The binder covers a surface of helices and loops on a bacterial ATP-binding cassette domain-containing protein, where a hydrophobic patch is bordered by basic side chains and exposed backbone.

Target sequence: MPGVARVAPGVAVSVRDLWFSYRDAAPILRGVTFDARAGEMTVILGESGGGKTTLLRILKGLVMPLRGEIEILSSPLKRGLMGRLDPRVAYIPQQLGLIRSQSVVTNVLTGALARTGTLRSLLGLMPVEHTEEAEAILHMLGIGEKAALPVQTLSGGERQRVAIARSLMQHPTVILADEFVSQLDIVTSREIMSLARDVADRGVALVMTTHELDLAREFADRVIVLRDGAVALDSPAREVDEAALVKAIRG

The starting design is a three-helix minibinder of 66 residues: MTIKEFVIRLLKAAVKDFKKNGGEGAQDVEDMAEYLLDAVGSSDDEELVKLVKKFAKEVKKEIKKR

Its first helix lies against target I99, L113 and M126, while the second presents acidic residues to target R57, K60 and R100. Nothing here is measured in a lab; the structures and the effect of every edit are computed. Each trial is made on the baseline, meaning the best design so far, and compared with it.

## Trial 1: I3L/Y35D

I3L/Y35D is predicted to weaken binding greatly and is dropped. In the baseline, binder I3 in helix 1 nestles among target T116, R120, L125 and M126, and Y35 in helix 2 hydrogen bonds to target R166. The variant has no reliable placement on the target. Aspartate may be too short to stand in for tyrosine, but the altered branching at position 3 could also contribute.

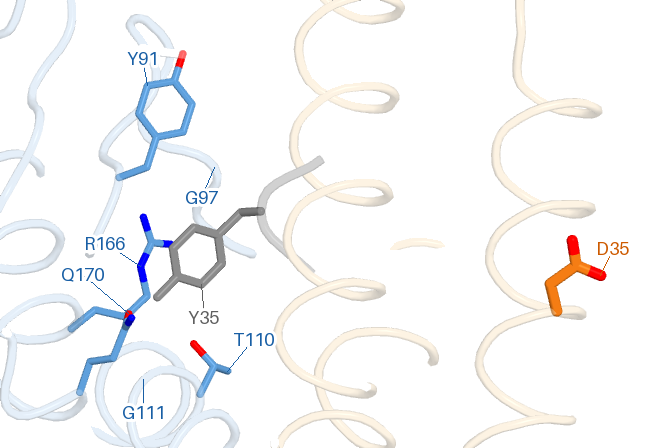
Y35D laid onto the earlier pose, with the old side chain gray, the new one orange and target residues, including Y91, T110 and R166, blue. Each close-up shows one of several predicted models, with close polar atoms joined by dashes; the discussion ignores those that don't recur across predictions.

## Trial 2: D44G

D44G leaves predicted affinity about the same, so the baseline stands. The binder's loop aspartate forms a salt bridge with target R84, whereas glycine makes no lasting contact. That bridge apparently contributes little.

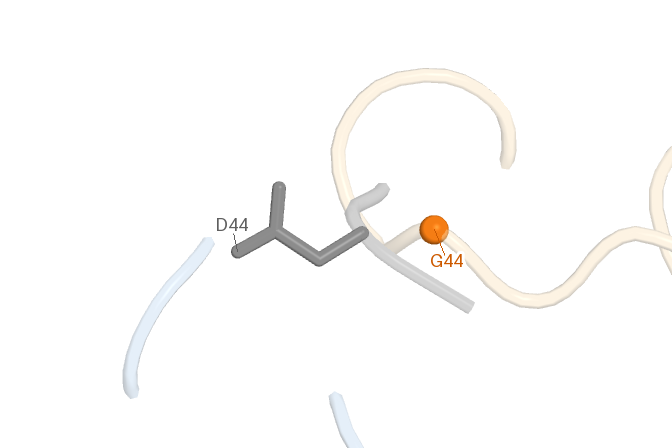
D44G, with the old binder laid onto the new pose and no target residue near enough to draw.

## Trial 3: D38S

D38S is expected to enhance affinity and enters the baseline. In helix 2, the aspartate pairs with target K60 and touches L85. Serine gives up the salt bridge but hydrogen bonds to K60 through its backbone and sits against target L62 and Y91. Binder E34 also gains a hydrogen bond to Y91, and binder Q27 reaches target Q95. The smaller side chain probably lets the helix settle more snugly.

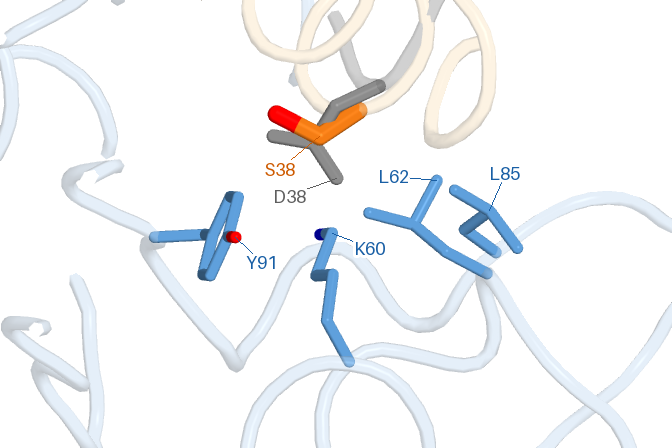
D38S with target K60, L62, L85 and Y91.

## Trial 4: D28E

With D28E, predicted binding is essentially unchanged, and aspartate stays. Either acid at this helix 2 position pairs with target R100, and glutamate also touches target Q95, while binder F6 loses contact with target T110. The site seems to accept either length.

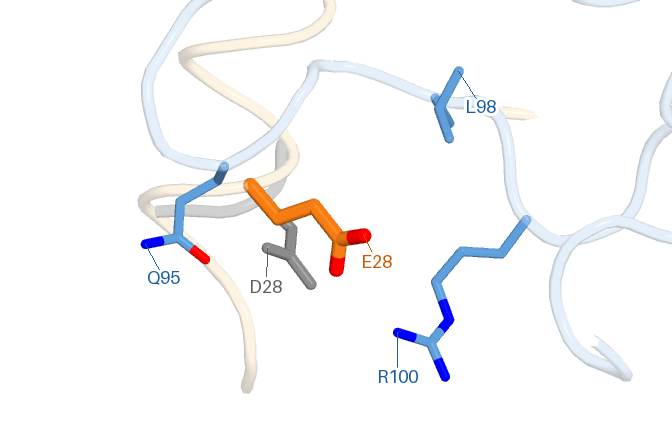
D28E beside target Q95, L98 and R100.

## Trial 5: A14I/D17E

Predicted affinity is higher with A14I/D17E, and both helix 1 edits carry forward. Alanine only grazes target I99, while isoleucine rests against it, plausibly burying more hydrophobic surface. Binder D17 hydrogen bonds to target S101 and the R100 backbone; glutamate bonds to the S101 backbone instead. Binder Y35 loses a hydrogen bond to target T110. The added packing is an attractive explanation, but neither edit is tested alone.

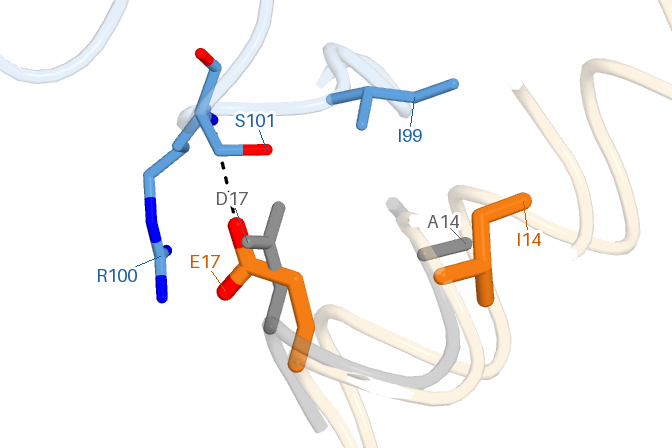
A14I/D17E with target I99, R100 and S101.

## Trial 6: S43T

S43T is expected to reduce affinity sharply, so serine remains. Binder S43, in the loop after helix 2, only brushes target R84, L113, A114 and T116, and the variant cannot be placed with confidence. Such light contacts do not explain the loss, though a branched side chain might disturb the turn.

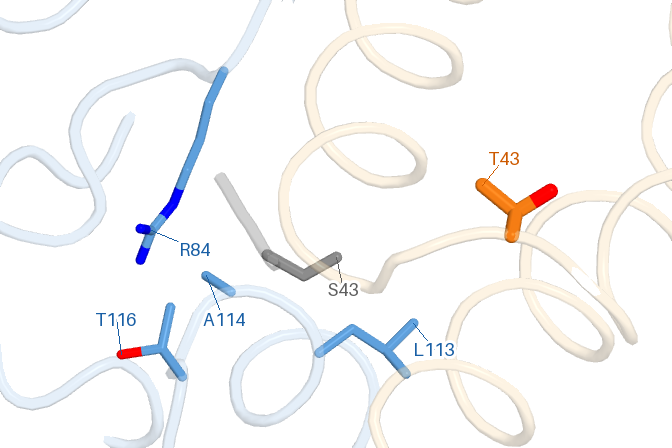
S43T laid onto the earlier pose, near target R84, L113, A114 and T116.

## Trial 7: M1V/Y35P

M1V/Y35P gives far lower predicted affinity and is discarded. The binder's terminal M1 shares a backbone hydrogen bond with target M126, and its Y35 lies against target P93 and R166. No dependable complex emerges for the variant. Proline is the likelier culprit, since it removes the aromatic ring and interrupts helical hydrogen bonding, though the edits are not separated.

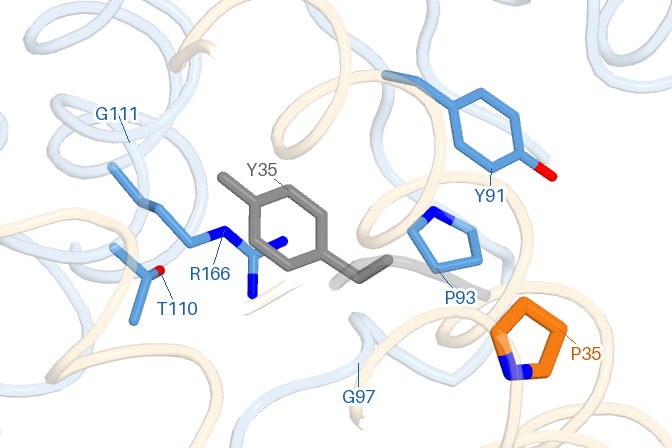
Y35P laid onto the earlier pose, near target Y91, P93 and R166.

## Trial 8: T2H/S38M

The pair T2H/S38M is predicted to weaken binding and is not kept. Near the binder's N terminus, histidine turns glancing contacts with target G124 and L125 into packing and a hydrogen bond to the G124 backbone. Methionine adds contact with target L85 but loses the hydrogen bond to K60. Meanwhile binder D31 lets go of target P93 and Q95, and binder M32 of target G97. Bulk at position 38 may lever helix 2 away from that loop, outweighing gains elsewhere.

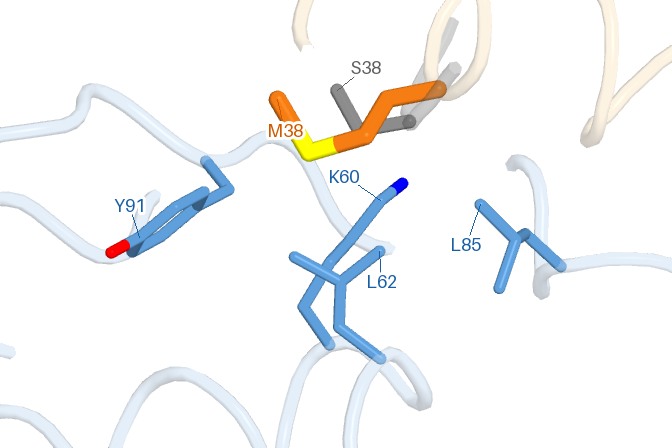
S38M among target K60, L62, L85 and Y91.

## Trial 9: Y35I/S42D

Predicted affinity is lower for Y35I/S42D, and the baseline holds. Binder S42, at the end of helix 2, hydrogen bonds to target K60 and R84 and fits against L85, P87 and A114; aspartate engages only R84, forming a salt bridge. Position 35 trades target P93 and R166 for K60 and L85. The binder shifts, losing its D28 bridge to target R100 and its D31 bond to target Q95. Either edit could drive the movement.

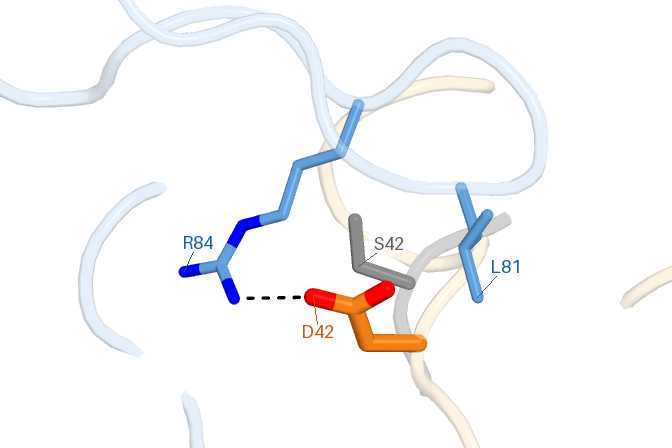
S42D near target L81 and R84, with the old binder laid onto the new pose.

## Trial 10: D31N

D31N is predicted to weaken binding severely and is rejected. Binder D31, in helix 2, contacts target P93 and Q95 and hydrogen bonds to the Q95 backbone. With asparagine, the binder's position becomes uncertain. Since the two side chains are nearly the same size, the carboxylate's charge or its pair of acceptor oxygens probably matters.

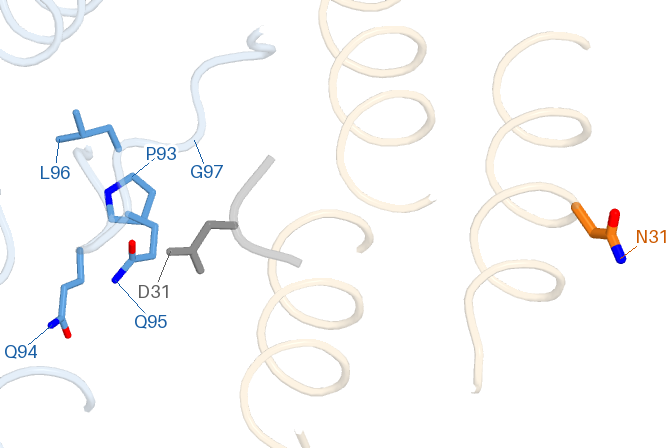
D31N laid onto the earlier pose, beside target P93 through G97.

## Trial 11: D28W/Y35T

Expected affinity falls steeply with D28W/Y35T, and neither edit is retained. The binder gives up both the acid that pairs with target R100 and the ring that covers target P93 and R166, and no trustworthy pose remains. Either loss could be responsible.

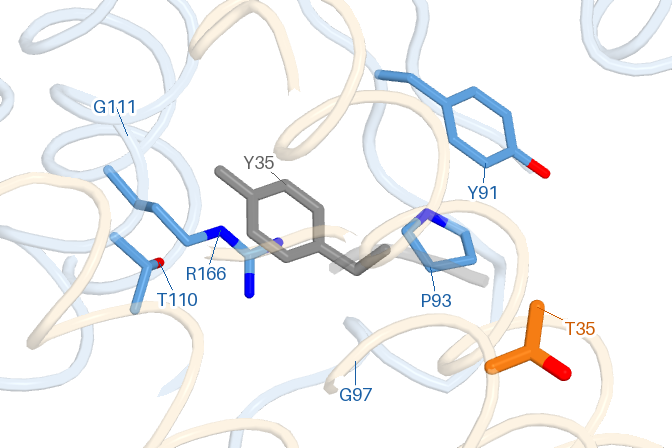
Y35T laid onto the earlier pose, near target P93, T110 and R166.

## Trial 12: G25Y/D44G

G25Y/D44G is predicted to strengthen binding and becomes the baseline. Early in helix 2, G25 has no persistent contact, whereas tyrosine leans on target R100, a common pairing of aromatic ring and arginine. Binder D44 by now only skims target R84 and T116, and glycine makes a backbone hydrogen bond to target T118. D44G alone is neutral in trial 2, but on a different baseline and without that bond, so both edits may contribute here.

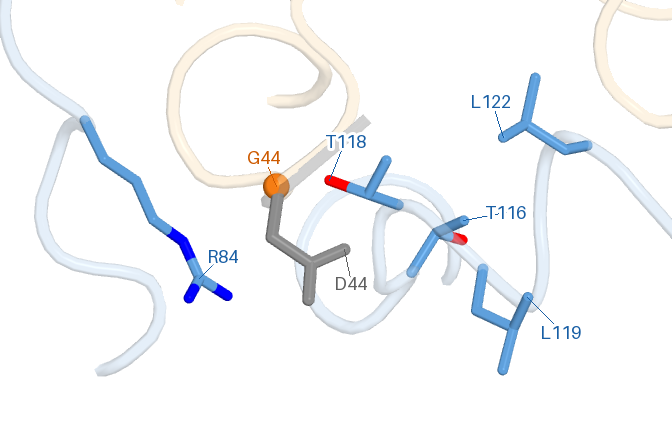
D44G with target R84, T116, T118, L119 and L122.

## Trial 13: M32E/S43T

M32E/S43T is expected to reduce affinity greatly and is set aside. Binder M32, in helix 2, lies across target G97, L98 and I99, and binder S43 touches target T116. The variant finds no convincing placement. S43T alone has a similar effect in trial 6, so this says little about glutamate.

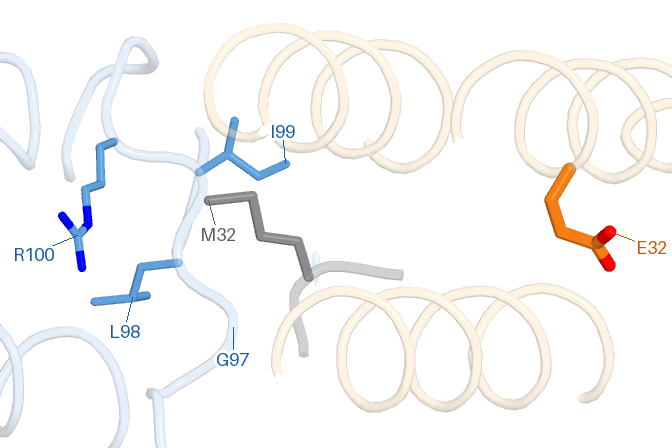
M32E laid onto the earlier pose, beside target G97 through R100.

## Trial 14: N21E/M32E

With N21E/M32E, predicted affinity is lower, leaving the baseline unchanged. Binder N21 in helix 1 has no stable partner, but E21 pairs with target R100. So do binder E17 and E32, the latter keeping methionine's contacts, while binder D28 loses its own bridge. Several acids crowding one arginine may gain little, and helix 2 also sheds contacts with target L62 and Y91.

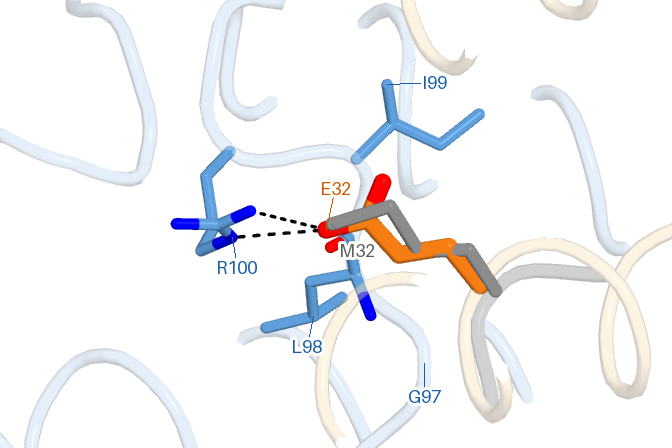
M32E with target G97, L98, I99 and R100.

## Trial 15: M32E

On its own, M32E is predicted to weaken binding, so methionine stays. Glutamate still lies along target G97 to I99 and adds a salt bridge to R100, but binder S38 loses target Y91, and binder S42 loses its hold on target R84 and L85. Burying a charge against this hydrophobic stretch probably costs more than the bridge returns.

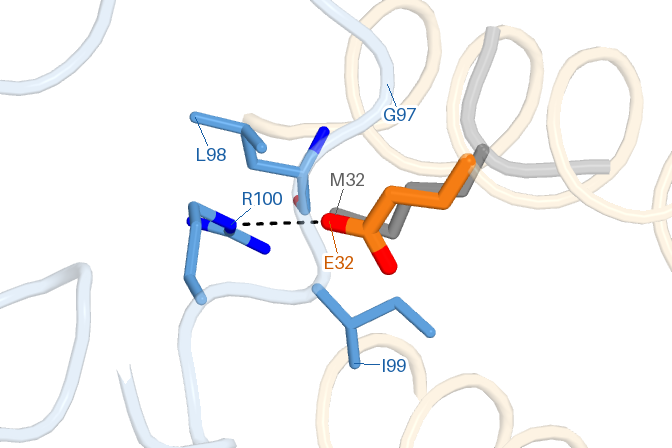
M32E against target G97 through R100.

## Trial 16: M32E/S42T

Predicted affinity is far lower with M32E/S42T, which is also dropped. The variant cannot be positioned reliably. The loss exceeds that of M32E alone, implicating S42T, at least in this combination. Threonine's extra methyl may not fit where serine tucks against target L85, P87 and A114.

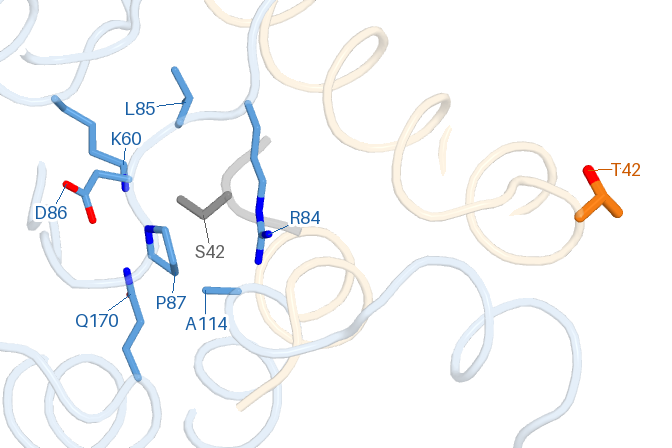
S42T laid onto the earlier pose, near target K60, R84, L85, P87 and A114.

## Trial 17: A26L/D28E

A26L/D28E is expected to reduce affinity and is not adopted. Position 26 in helix 2 makes no sustained target contact with either side chain, and E28 keeps target Q95 and R100. Binder S38 loses target Y91, while binder L10 gains target T110. The earlier neutrality of D28E casts suspicion on leucine, but the contacts offer no clear explanation.

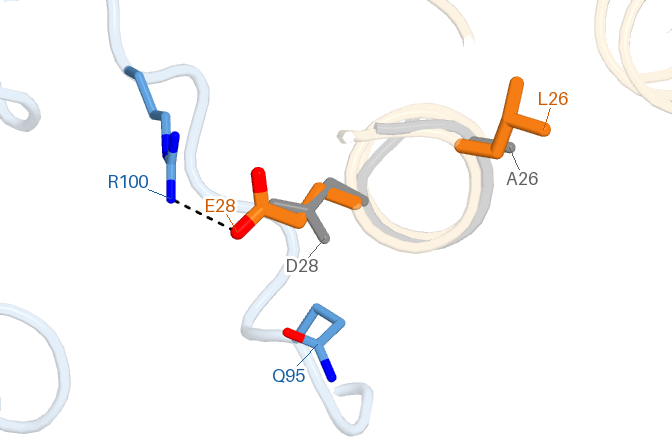
A26L/D28E with target Q95 and R100.

## The resulting design

The best design comes from trial 12 and carries A14I/D17E/G25Y/D38S/D44G. Its interface is confidently modelled, and its predicted affinity is far higher than that of the start.

Final sequence: MTIKEFVIRLLKAIVKEFKKNGGEYAQDVEDMAEYLLSAVGSSGDEELVKLVKKFAKEVKKEIKKR

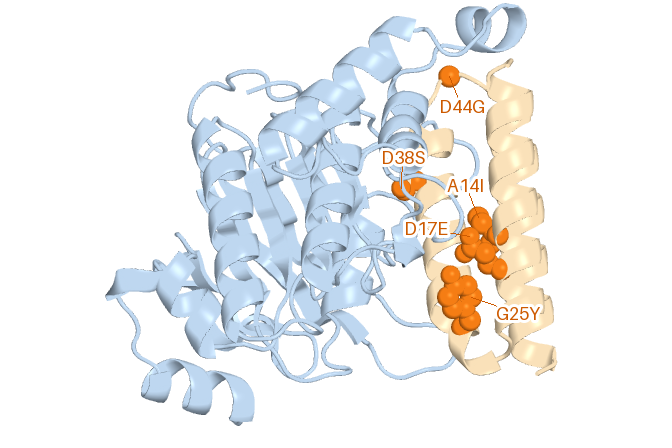
The final complex, with the target pale blue, the binder pale orange and side chains that differ from the start as orange spheres.

## What this target wants

The predictions favor a hydrophobic face on helix 1, with binder I3, F6, V7, L10 and I14 covering target I99, L113, L125 and M126, and E17 hydrogen bonding at target R100 and S101. On helix 2 they favor aspartate at 31 for the target Q95 backbone, methionine over glutamate at 32, and acids at 28 and 34 for target R100 and R57. Small serines suit 38 and 42, near target K60. Tyrosines at 25 and 35 lie against target arginines, and glycine at 44 reaches target T118, though support for these, as for 14, 17 and 42, comes from paired edits.

The predictions disfavor asparagine at 31, threonine at 43, larger residues at 42 and every variant tried that replaces Y35. Although the target is rich in basic residues here, extra salt bridges bring no predicted gain in these trials; close fit and hydrogen bonds involving the backbone appear to count for more.